# Nanobody variants against a bacterial GIY-YIG domain-containing protein

Target, a GIY-YIG domain-containing protein: MVSTAKPESSWFVYILQCCDNTLYTGITTDIDRRVREHNSSTTGSKYTKSRRPVKLVYQENAPSRSAAAAREFQIKQLDRIDKKKLITKNPA

Starting nanobody (both chains numbered sequentially): QLQLVESGGGLVQAGGSMRLSCAASGSISDYRMGWHRQAPGKQRELVAAIILDFTKYDDSVKGRFTISRDNTKNTVYLQMNSLKVEDTAVYYCARSDYEDSDIDYWGQGTQVTVSS

Predicted structure:
């Protein structure tokens, strides 16, 4: 019998603070890479590209891509006050 | 390469109903899907979005439009009831990117024209 280790799901939900103090919510498998892309790459978001530099202010783990996407959707529905509460409880 | 093909648009009288369909060439189960519309001279705006069991609607269409999907057919629907002249636009189907749920794929659009 050949034992193989299955890769663990490494999904994150994150929030960036943009230079105009607005907040951007996204999902990724690699926080550091994605923050670099938002700050310097053509593959970043149109929203953050015009609001650079951006700073990571929140992250949380998700057990799968679908769980991350659902959580991202829920966070995007929060108003600014509730997003700020989320950030202050679990700072990046 | 994912393709999105809209159908079901056309001319309809105010007060009428119409159902748009969007057939995807690949899986939509775990992606955010949406309908956007663009009226002449205006920017494209979100009409409705769906991910898993969650839906969101623009305030101007709440109670009149319903987004739904059939994952076995990789198809998204927009049921539009009580149509108004203001609903006249090109309607686009959209799917999110793999990361960030930003929209990365668009269909070619289908014209909806509501006559008074």
């Amino acid at each position: 019998m050949v034992s193989t280790a299955k890769p663990e799901s490494s999904w994150f939900v994150y929030i960036l603070q943009c230079c105009d103090n607005t907040l951007y919510t996204g999902i990724t498998t690699d926080i550091d890479r994605r923050v670099r892309e938002h700050n310097s790459s053509t593959t970043g978001s149109k929203y953050t590209k015009s609001r650079r530099p951006v700073k990571l202010v929140y992250q949380e783990n998700a057990p799968s891509r679908s769980a991350a996407a659902a959580r991202e959707f829920q966070i995007k529905q929060l108003d600014r006050i509730d997003k700020k509460k989320l950030i202050t409880k679990n700072p990046a | 390469q994912l393709q999105l093909v809209e159908s079901g648009g056309g001319l309809v009288q105010a007060g009428g109903s119409m159902r748009l369909s969007c057939a995807a060439s690949g899986s939509i189960s775990d992606y955010r899907m949406g309908w956007h519309r663009q009226a002449p001279g205006k920017q494209r705006e979100l009409v409705a979005a769906i991910i898993l069991d969650f839906t969101k609607y623009d305030d101007s269409v709440k109670g009149r439009f319903t987004i739904s999907r059939d994952n076995t057919k990789n198809t998204v629907y927009l049921q539009m009831n009580s149509l108004k002249v203001e609903d006249t636009a090109v309607y686009y189907c959209a799917r999110s990117d793999y990361e960030d749920s930003d929209i990365d794929y668009w269909g070619q659009g289908t014209q909806v024209t509501v006559s008074s």

All structures and binding effects described here were predicted by computation, and none was measured.

## Phe54Ser

Phe54Ser, in the nanobody's CDR2 loop, was predicted to bind worse than the starting design. Phe54 had rested against Ala70, Phe73 and Gln74 on a target helix, and a small, polar serine probably could not cover that surface. The mutant could not be placed reliably, and the starting design remained the running best.

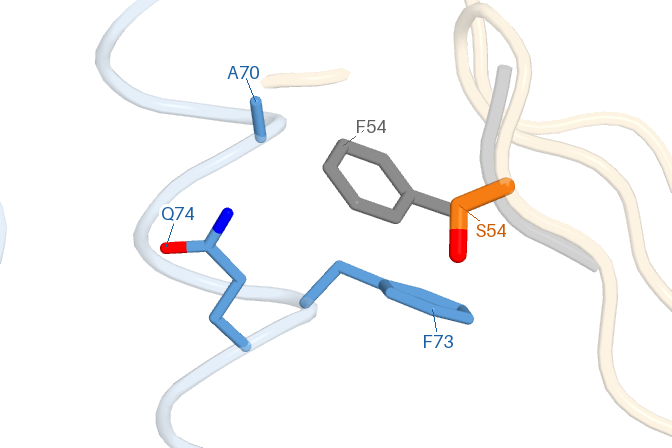
Phe54Ser overlaid on the starting pose, with the old side chain gray, the new one orange, and target Ala70, Phe73 and Gln74 blue. Here and below, any dashes link polar atoms that lie close in one sampled model; a bond that most other predictions lack is treated as absent in the text.

## Arg32Lys

Arg32Lys in CDR1 was predicted to boost binding and became the running best. Arginine had sat near the target's similarly charged Lys76, whereas lysine lay against target Phe73, suggesting less repulsion and better packing. Elsewhere, binder Asp102 gained a salt bridge to target Lys76, while binder Asp100 and Asp102 lost hydrogen bonds to target Tyr14 and Tyr24, respectively.

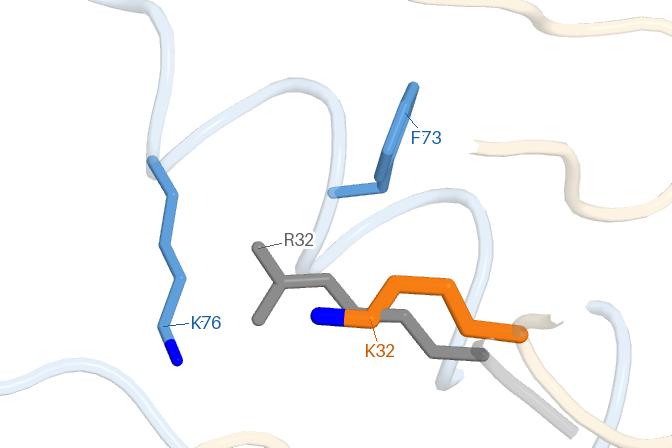
Arg32Lys beside target Phe73 and Lys76.

## Ser29Thr, Phe54Gly and Lys56Arg

Adding Ser29Thr, Phe54Gly and Lys56Arg was computed to be strongly unfavorable. Binder Ser29 had only grazed target Ser66, but Phe54 and Lys56 both leaned on target Phe73. Losing the ring at position 54 was a plausible cause, though the replacements were not separated and no dependable structure emerged.

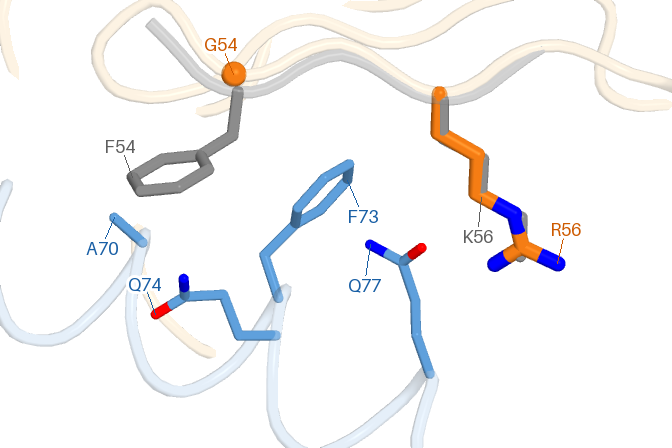
Phe54Gly and Lys56Arg overlaid on the earlier pose, with target Ala70, Phe73, Gln74 and Gln77.

## Ser96Asp, Glu99Asp and Asp100Gln

The CDR3 replacements Ser96Asp, Glu99Asp and Asp100Gln were expected to reduce affinity sharply. In the running best, Glu99 and Asp100 formed salt bridges to target Arg33 and Arg34, respectively, while Ser96 just brushed target Arg65. The new geometry was uncertain, but shortening one acid and neutralizing the other may have disrupted both bridges.

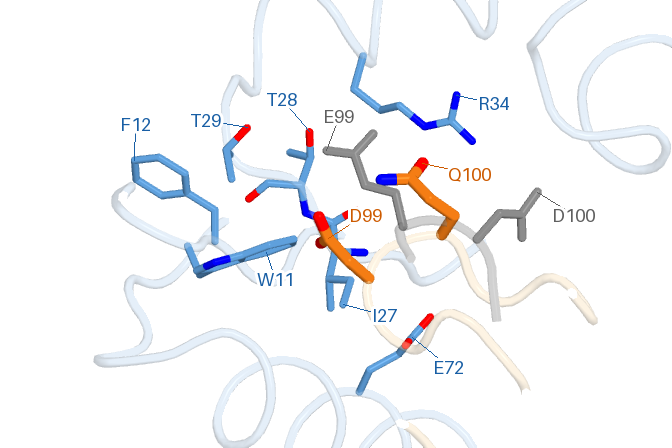
Glu99Asp and Asp100Gln on the earlier pose, near target Trp11, Thr28, Thr29 and Arg34.

## Lys56Arg, Ser96Arg and Glu99Asp

The mutant carrying Lys56Arg, Ser96Arg and Glu99Asp was predicted to bind far worse, and its placement was unresolved. Binder Asp100 was intact this time, so suspicion fell on the shortened Glu99. An arginine at binder position 96 might also have repelled target Arg65.

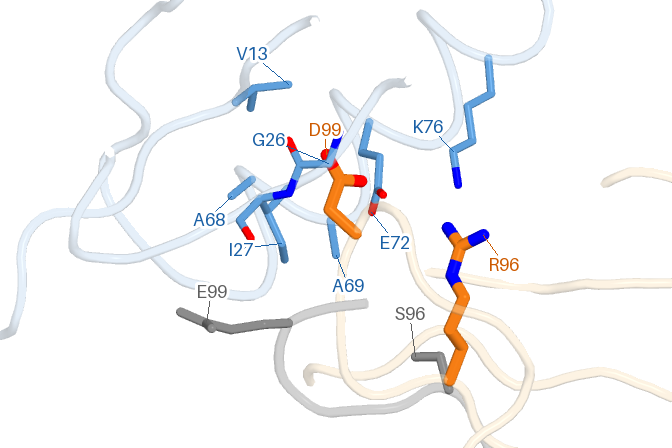
Glu99Asp and Ser96Arg on the earlier pose, with target Ile27, Ala69, Glu72 and Lys76.

## Phe54Leu, Ser96Phe and Glu99Asp

Together, Phe54Leu, Ser96Phe and Glu99Asp were predicted to diminish binding greatly. Leucine kept position 54 hydrophobic, and phenylalanine added bulk where serine had hardly met the target. No trustworthy contacts could be read, but Glu99Asp was again the shared replacement.

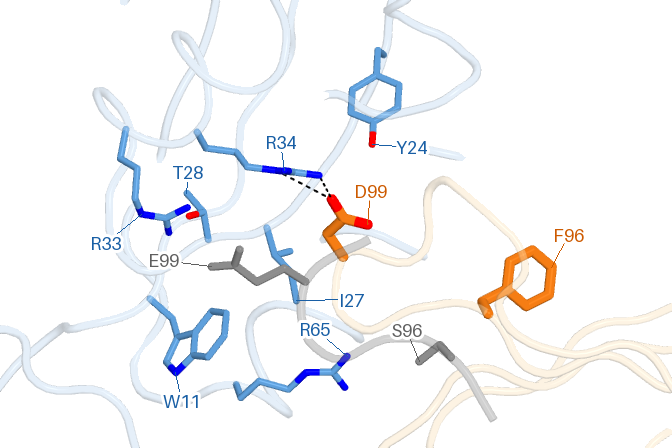
Glu99Asp and Ser96Phe with target Trp11, Thr28, Arg33, Arg34 and Arg65.

## Phe54Leu, Lys56Arg and Glu99Asp

Combining Phe54Leu, Lys56Arg and Glu99Asp was computed to be highly unfavorable. Binder Ser96 was untouched, so a large loss did not require changing it. With the complex poorly defined, either altered packing around target Phe73 or a shorter reach toward target Arg33 could have been responsible.

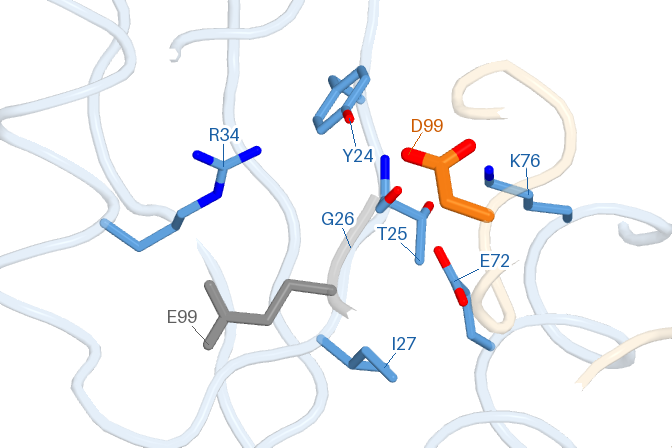
Glu99Asp superimposed on the earlier pose, with target Tyr24, Ile27, Arg34 and Glu72.

## Asp30Arg, Phe54Trp and Asp100Glu

Asp30Arg, Phe54Trp and Asp100Glu were expected to reduce affinity severely. Binder Asp30 had touched target Ser66 and hydrogen-bonded through its backbone to target Arg65, a neighbor unlikely to welcome positive charge. All three replacements enlarged contacting side chains, so crowding was also possible, but the model was too uncertain to tell.

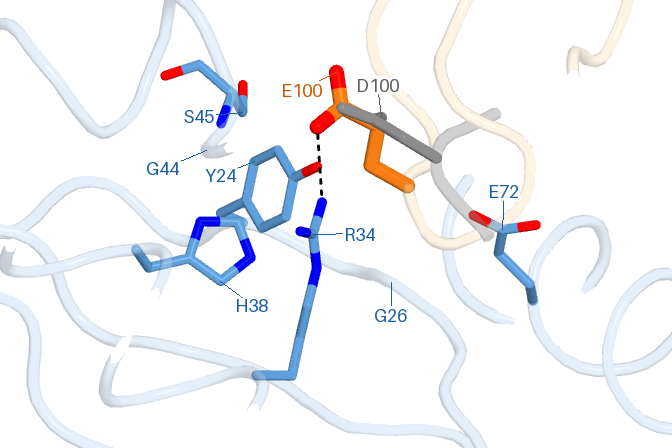
Asp100Glu among target Tyr24, Arg34, His38 and Glu72.

## Ser29Lys, Phe54Tyr and Asp102Arg

With Ser29Lys, Phe54Tyr and Asp102Arg, the nanobody was predicted to bind worse. Arginine could not reproduce the salt bridge from binder Asp102 to target Lys76, and tyrosine brought a hydroxyl to a largely nonpolar patch. Either may have mattered, though no reliable arrangement was available to check.

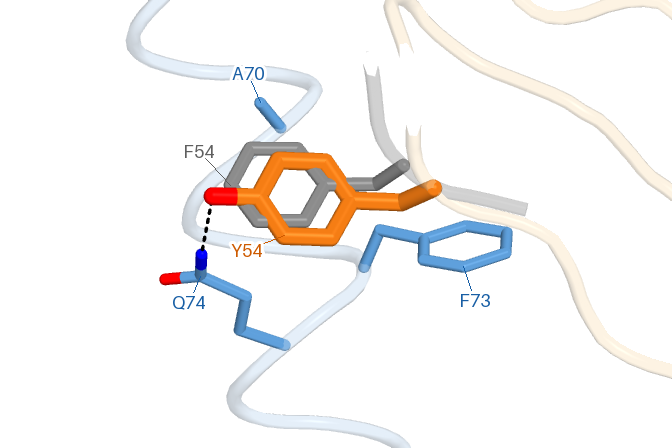
Phe54Tyr beside target Ala70, Phe73 and Gln74.

## Asp100Met

Asp100Met alone was predicted to diminish binding steeply. The aspartate had made a hydrogen bond to target Tyr24 as well as its salt bridge to target Arg34. Methionine's position was unclear, but its uncharged side chain could replace neither interaction well, suggesting that this site needed the carboxylate.

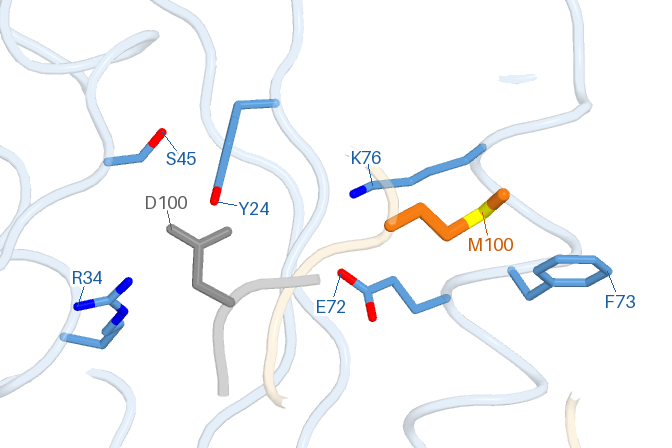
Asp100Met on the earlier pose, with target Tyr24, Arg34, Ser45 and Glu72.

## Asp30Leu, Ala49Tyr and Leu52Gln

The combination of Asp30Leu, Ala49Tyr and Leu52Gln was computed to be very unfavorable. Binder Ala49 had fitted against target Phe73, and binder Leu52 against target Ser66 and Ala70. Tyrosine may have been too large and glutamine too polar, although without a credible structure neither could be distinguished from the loss of binder Asp30.

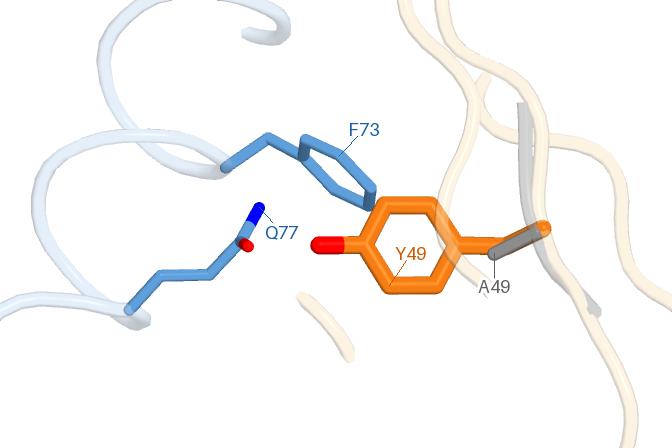
Ala49Tyr overlaid on the earlier pose, near target Phe73 and Gln77.

## Tyr98Phe

Tyr98Phe was predicted to leave binding about unchanged and was not carried forward. Both rings lay against target Trp11 and Arg65, and the backbone hydrogen bond to Arg65 survived, so the hydroxyl appeared dispensable. Binder Asp100 gained contacts with target Tyr14, Tyr24 and Gly26, while binder Ser101 lost a hydrogen bond to target Lys76.

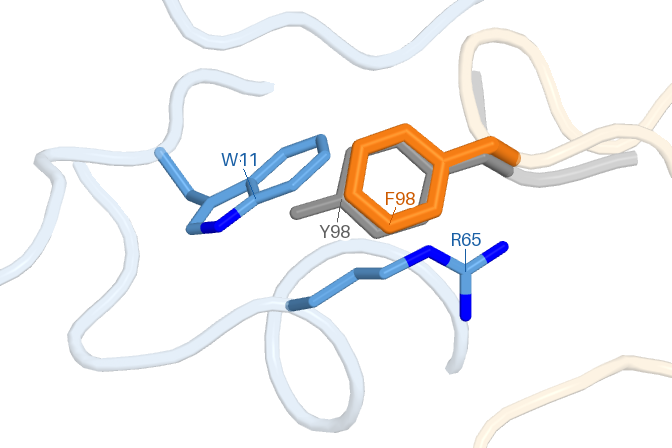
Tyr98Phe with target Trp11 and Arg65.

## Glu99Asp

Glu99Asp by itself was expected to reduce affinity greatly. Glutamate had reached across the target to pack against Trp11 and Thr28, hydrogen-bond to Thr28 and the Thr29 backbone, and pair with Arg33. Aspartate, which could not be positioned with confidence, has the same charge but is one methylene shorter. Lost reach therefore seemed the likely cause, and could have accounted for the earlier mutants containing this replacement.

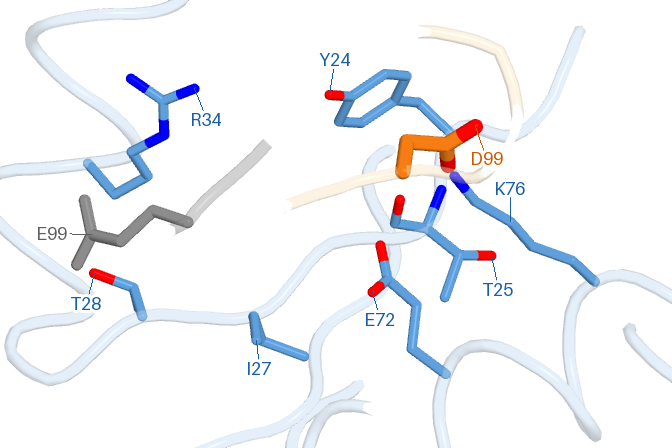
Glu99Asp on the earlier pose, with target Tyr24, Ile27, Thr28 and Arg34.

## Phe54Leu, Ser96Trp and Asp97Gly

Phe54Leu, Ser96Trp and Asp97Gly were expected to enhance affinity, and they joined Arg32Lys in the running best. Leucine still covered target Ala70, Phe73 and Gln74, glycine kept the backbone hydrogen bond to target Arg65, and tryptophan made no lasting contact.

Binder Glu99 gained a hydrogen bond to target Thr29, and binder Ser101 switched its hydrogen bond from target Glu72 to Tyr24. Target Lys76, however, lost its bridge with binder Asp102 and lay near the positive binder Lys32. These mixed shifts did not clearly explain the gain, and no single replacement could be credited.

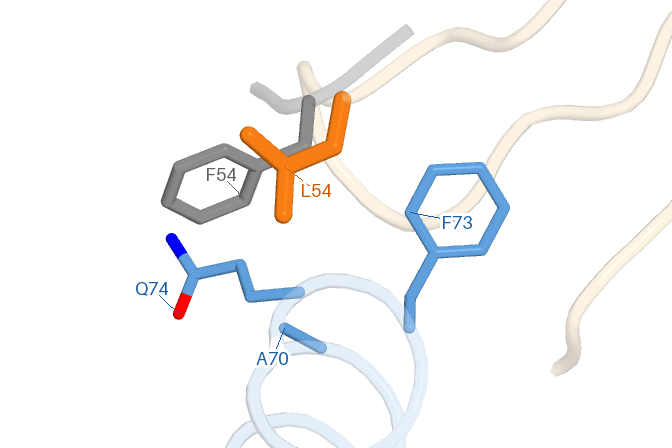
Phe54Leu beside target Ala70, Phe73 and Gln74.

## Asp102Leu

Asp102Leu was predicted to bind worse than this new running best. Aspartate had only skimmed target Gly44, Ser45 and Lys46, whereas leucine settled against Ser45. That packing apparently did not make up for removing an acid from polar surroundings near a lysine.

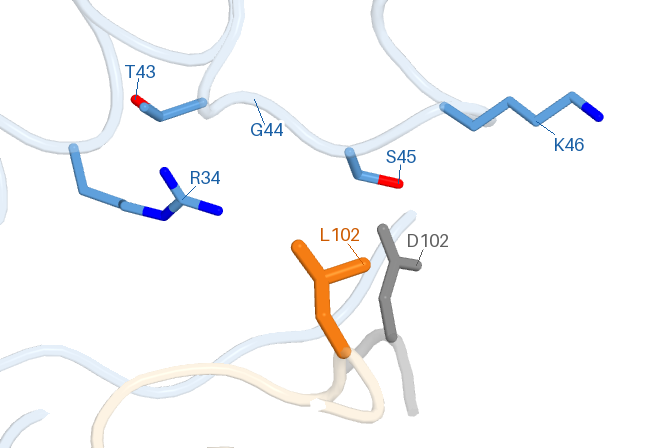
Asp102Leu with target Arg34, Gly44, Ser45 and Lys46.

## Asp53Gly, Trp96Ser and Ile103Val

Asp53Gly, Trp96Ser and Ile103Val were computed to be favorable and were carried forward, returning position 96 to serine. None of these positions touched the target consistently before or after, so the benefit was presumably indirect, perhaps through loop shape. Binder Asp100 gained a hydrogen bond to target Tyr14, packing against target Gly26 and a backbone-to-backbone hydrogen bond with target Ile27. Binder Ser101 lost its bond to target Tyr24.

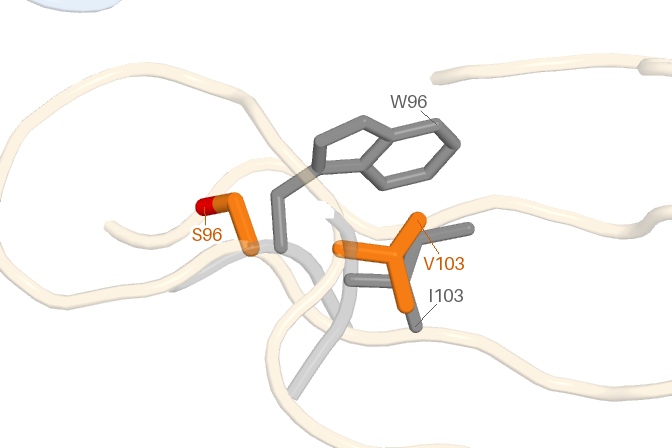
Trp96Ser and Ile103Val, with no target residue near enough to draw.

## Glu99Gln

Glu99Gln was predicted to diminish binding. Glutamine kept a hydrogen bond to target Thr28 and leaned on target Arg34, but lost the Arg33 salt bridge, the Thr29 backbone bond and the packing against Trp11 and Thr28 on the target. Removing a negative charge near target Glu37 evidently did not compensate. Taken with Glu99Asp, this suggested that both length and charge mattered.

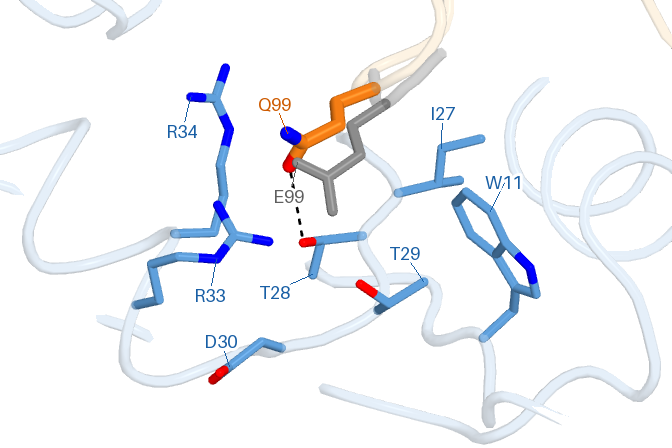
Glu99Gln among target Trp11, Thr28, Thr29, Arg33 and Arg34.

## Asp100Tyr

Asp100Tyr was expected to reduce affinity. Although near target Glu72, aspartate had hydrogen-bonded to the target's Tyr14, Tyr24, His38 and Ile27 backbone and bridged to its Arg34. Tyrosine merely rested against Arg34, and binder Ser101 lost its backbone bond to target Glu72. Like methionine, a large neutral ring seemed poorly suited to this polar network.

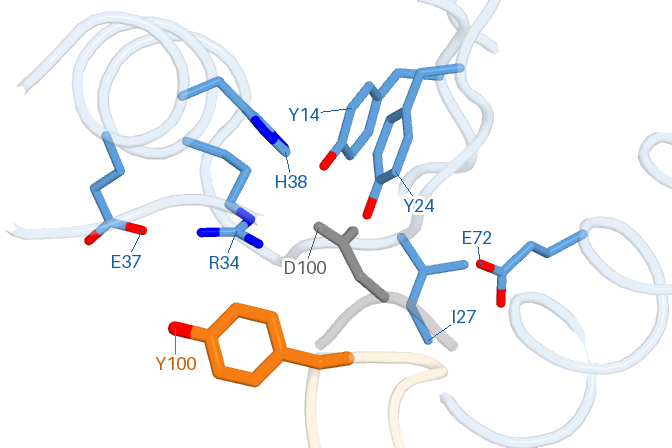
Asp100Tyr among target Tyr14, Tyr24, Ile27, Arg34 and His38.

## The overall best and what the predictions favor

The best design carried Arg32Lys, Asp53Gly, Phe54Leu, Asp97Gly and Ile103Val. It was predicted to bind far better than the start, with moderate confidence in the modelled interface.

Final nanobody: QLQLVESGGGLVQAGGSMRLSCAASGSISDYKMGWHRQAPGKQRELVAAIILGLTKYDDSVKGRFTISRDNTKNTVYLQMNSLKVEDTAVYYCARSGYEDSDVDYWGQGTQVTVSS

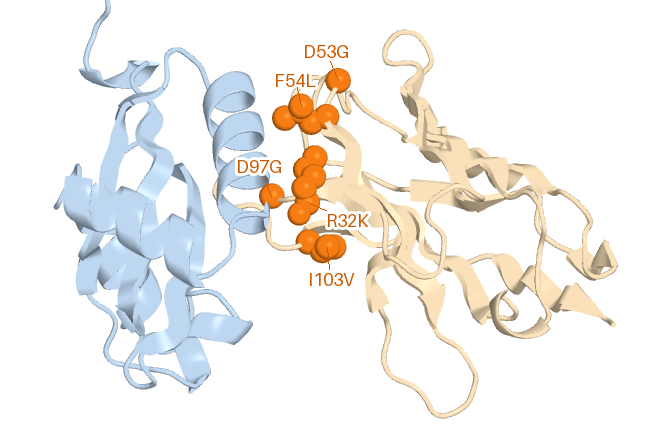
The whole final complex, with the target pale blue, the binder pale orange and the side chains that differ from the start as orange spheres.

In CDR3, the predictions favored a pair of acids facing the target's Arg33 and Arg34. Binder position 99 preferred the reach and charge of glutamate, and position 100 a compact aspartate within a hydrogen-bond network. Beside them, either tyrosine or phenylalanine at 98 served against target Trp11 and Arg65. Binder Ser101 and Asp102 added polar contacts, and aspartate was favored over leucine at 102.

The other main patch centered on target Phe73, surrounded by binder Lys32, Ala49, Ile51, Leu54 and Lys56. Here the predictions favored lysine over arginine at 32 and a sizable hydrophobic side chain, leucine or phenylalanine, at 54. Binder Asp30, Tyr31 and Leu52 extended the interface over target Arg65 and Ser66, although their individual preferences were not established.

The predictions argued against shortening or neutralizing binder Glu99, placing bulky neutral residues at 100 or 102, and shrinking position 54 to a small polar residue.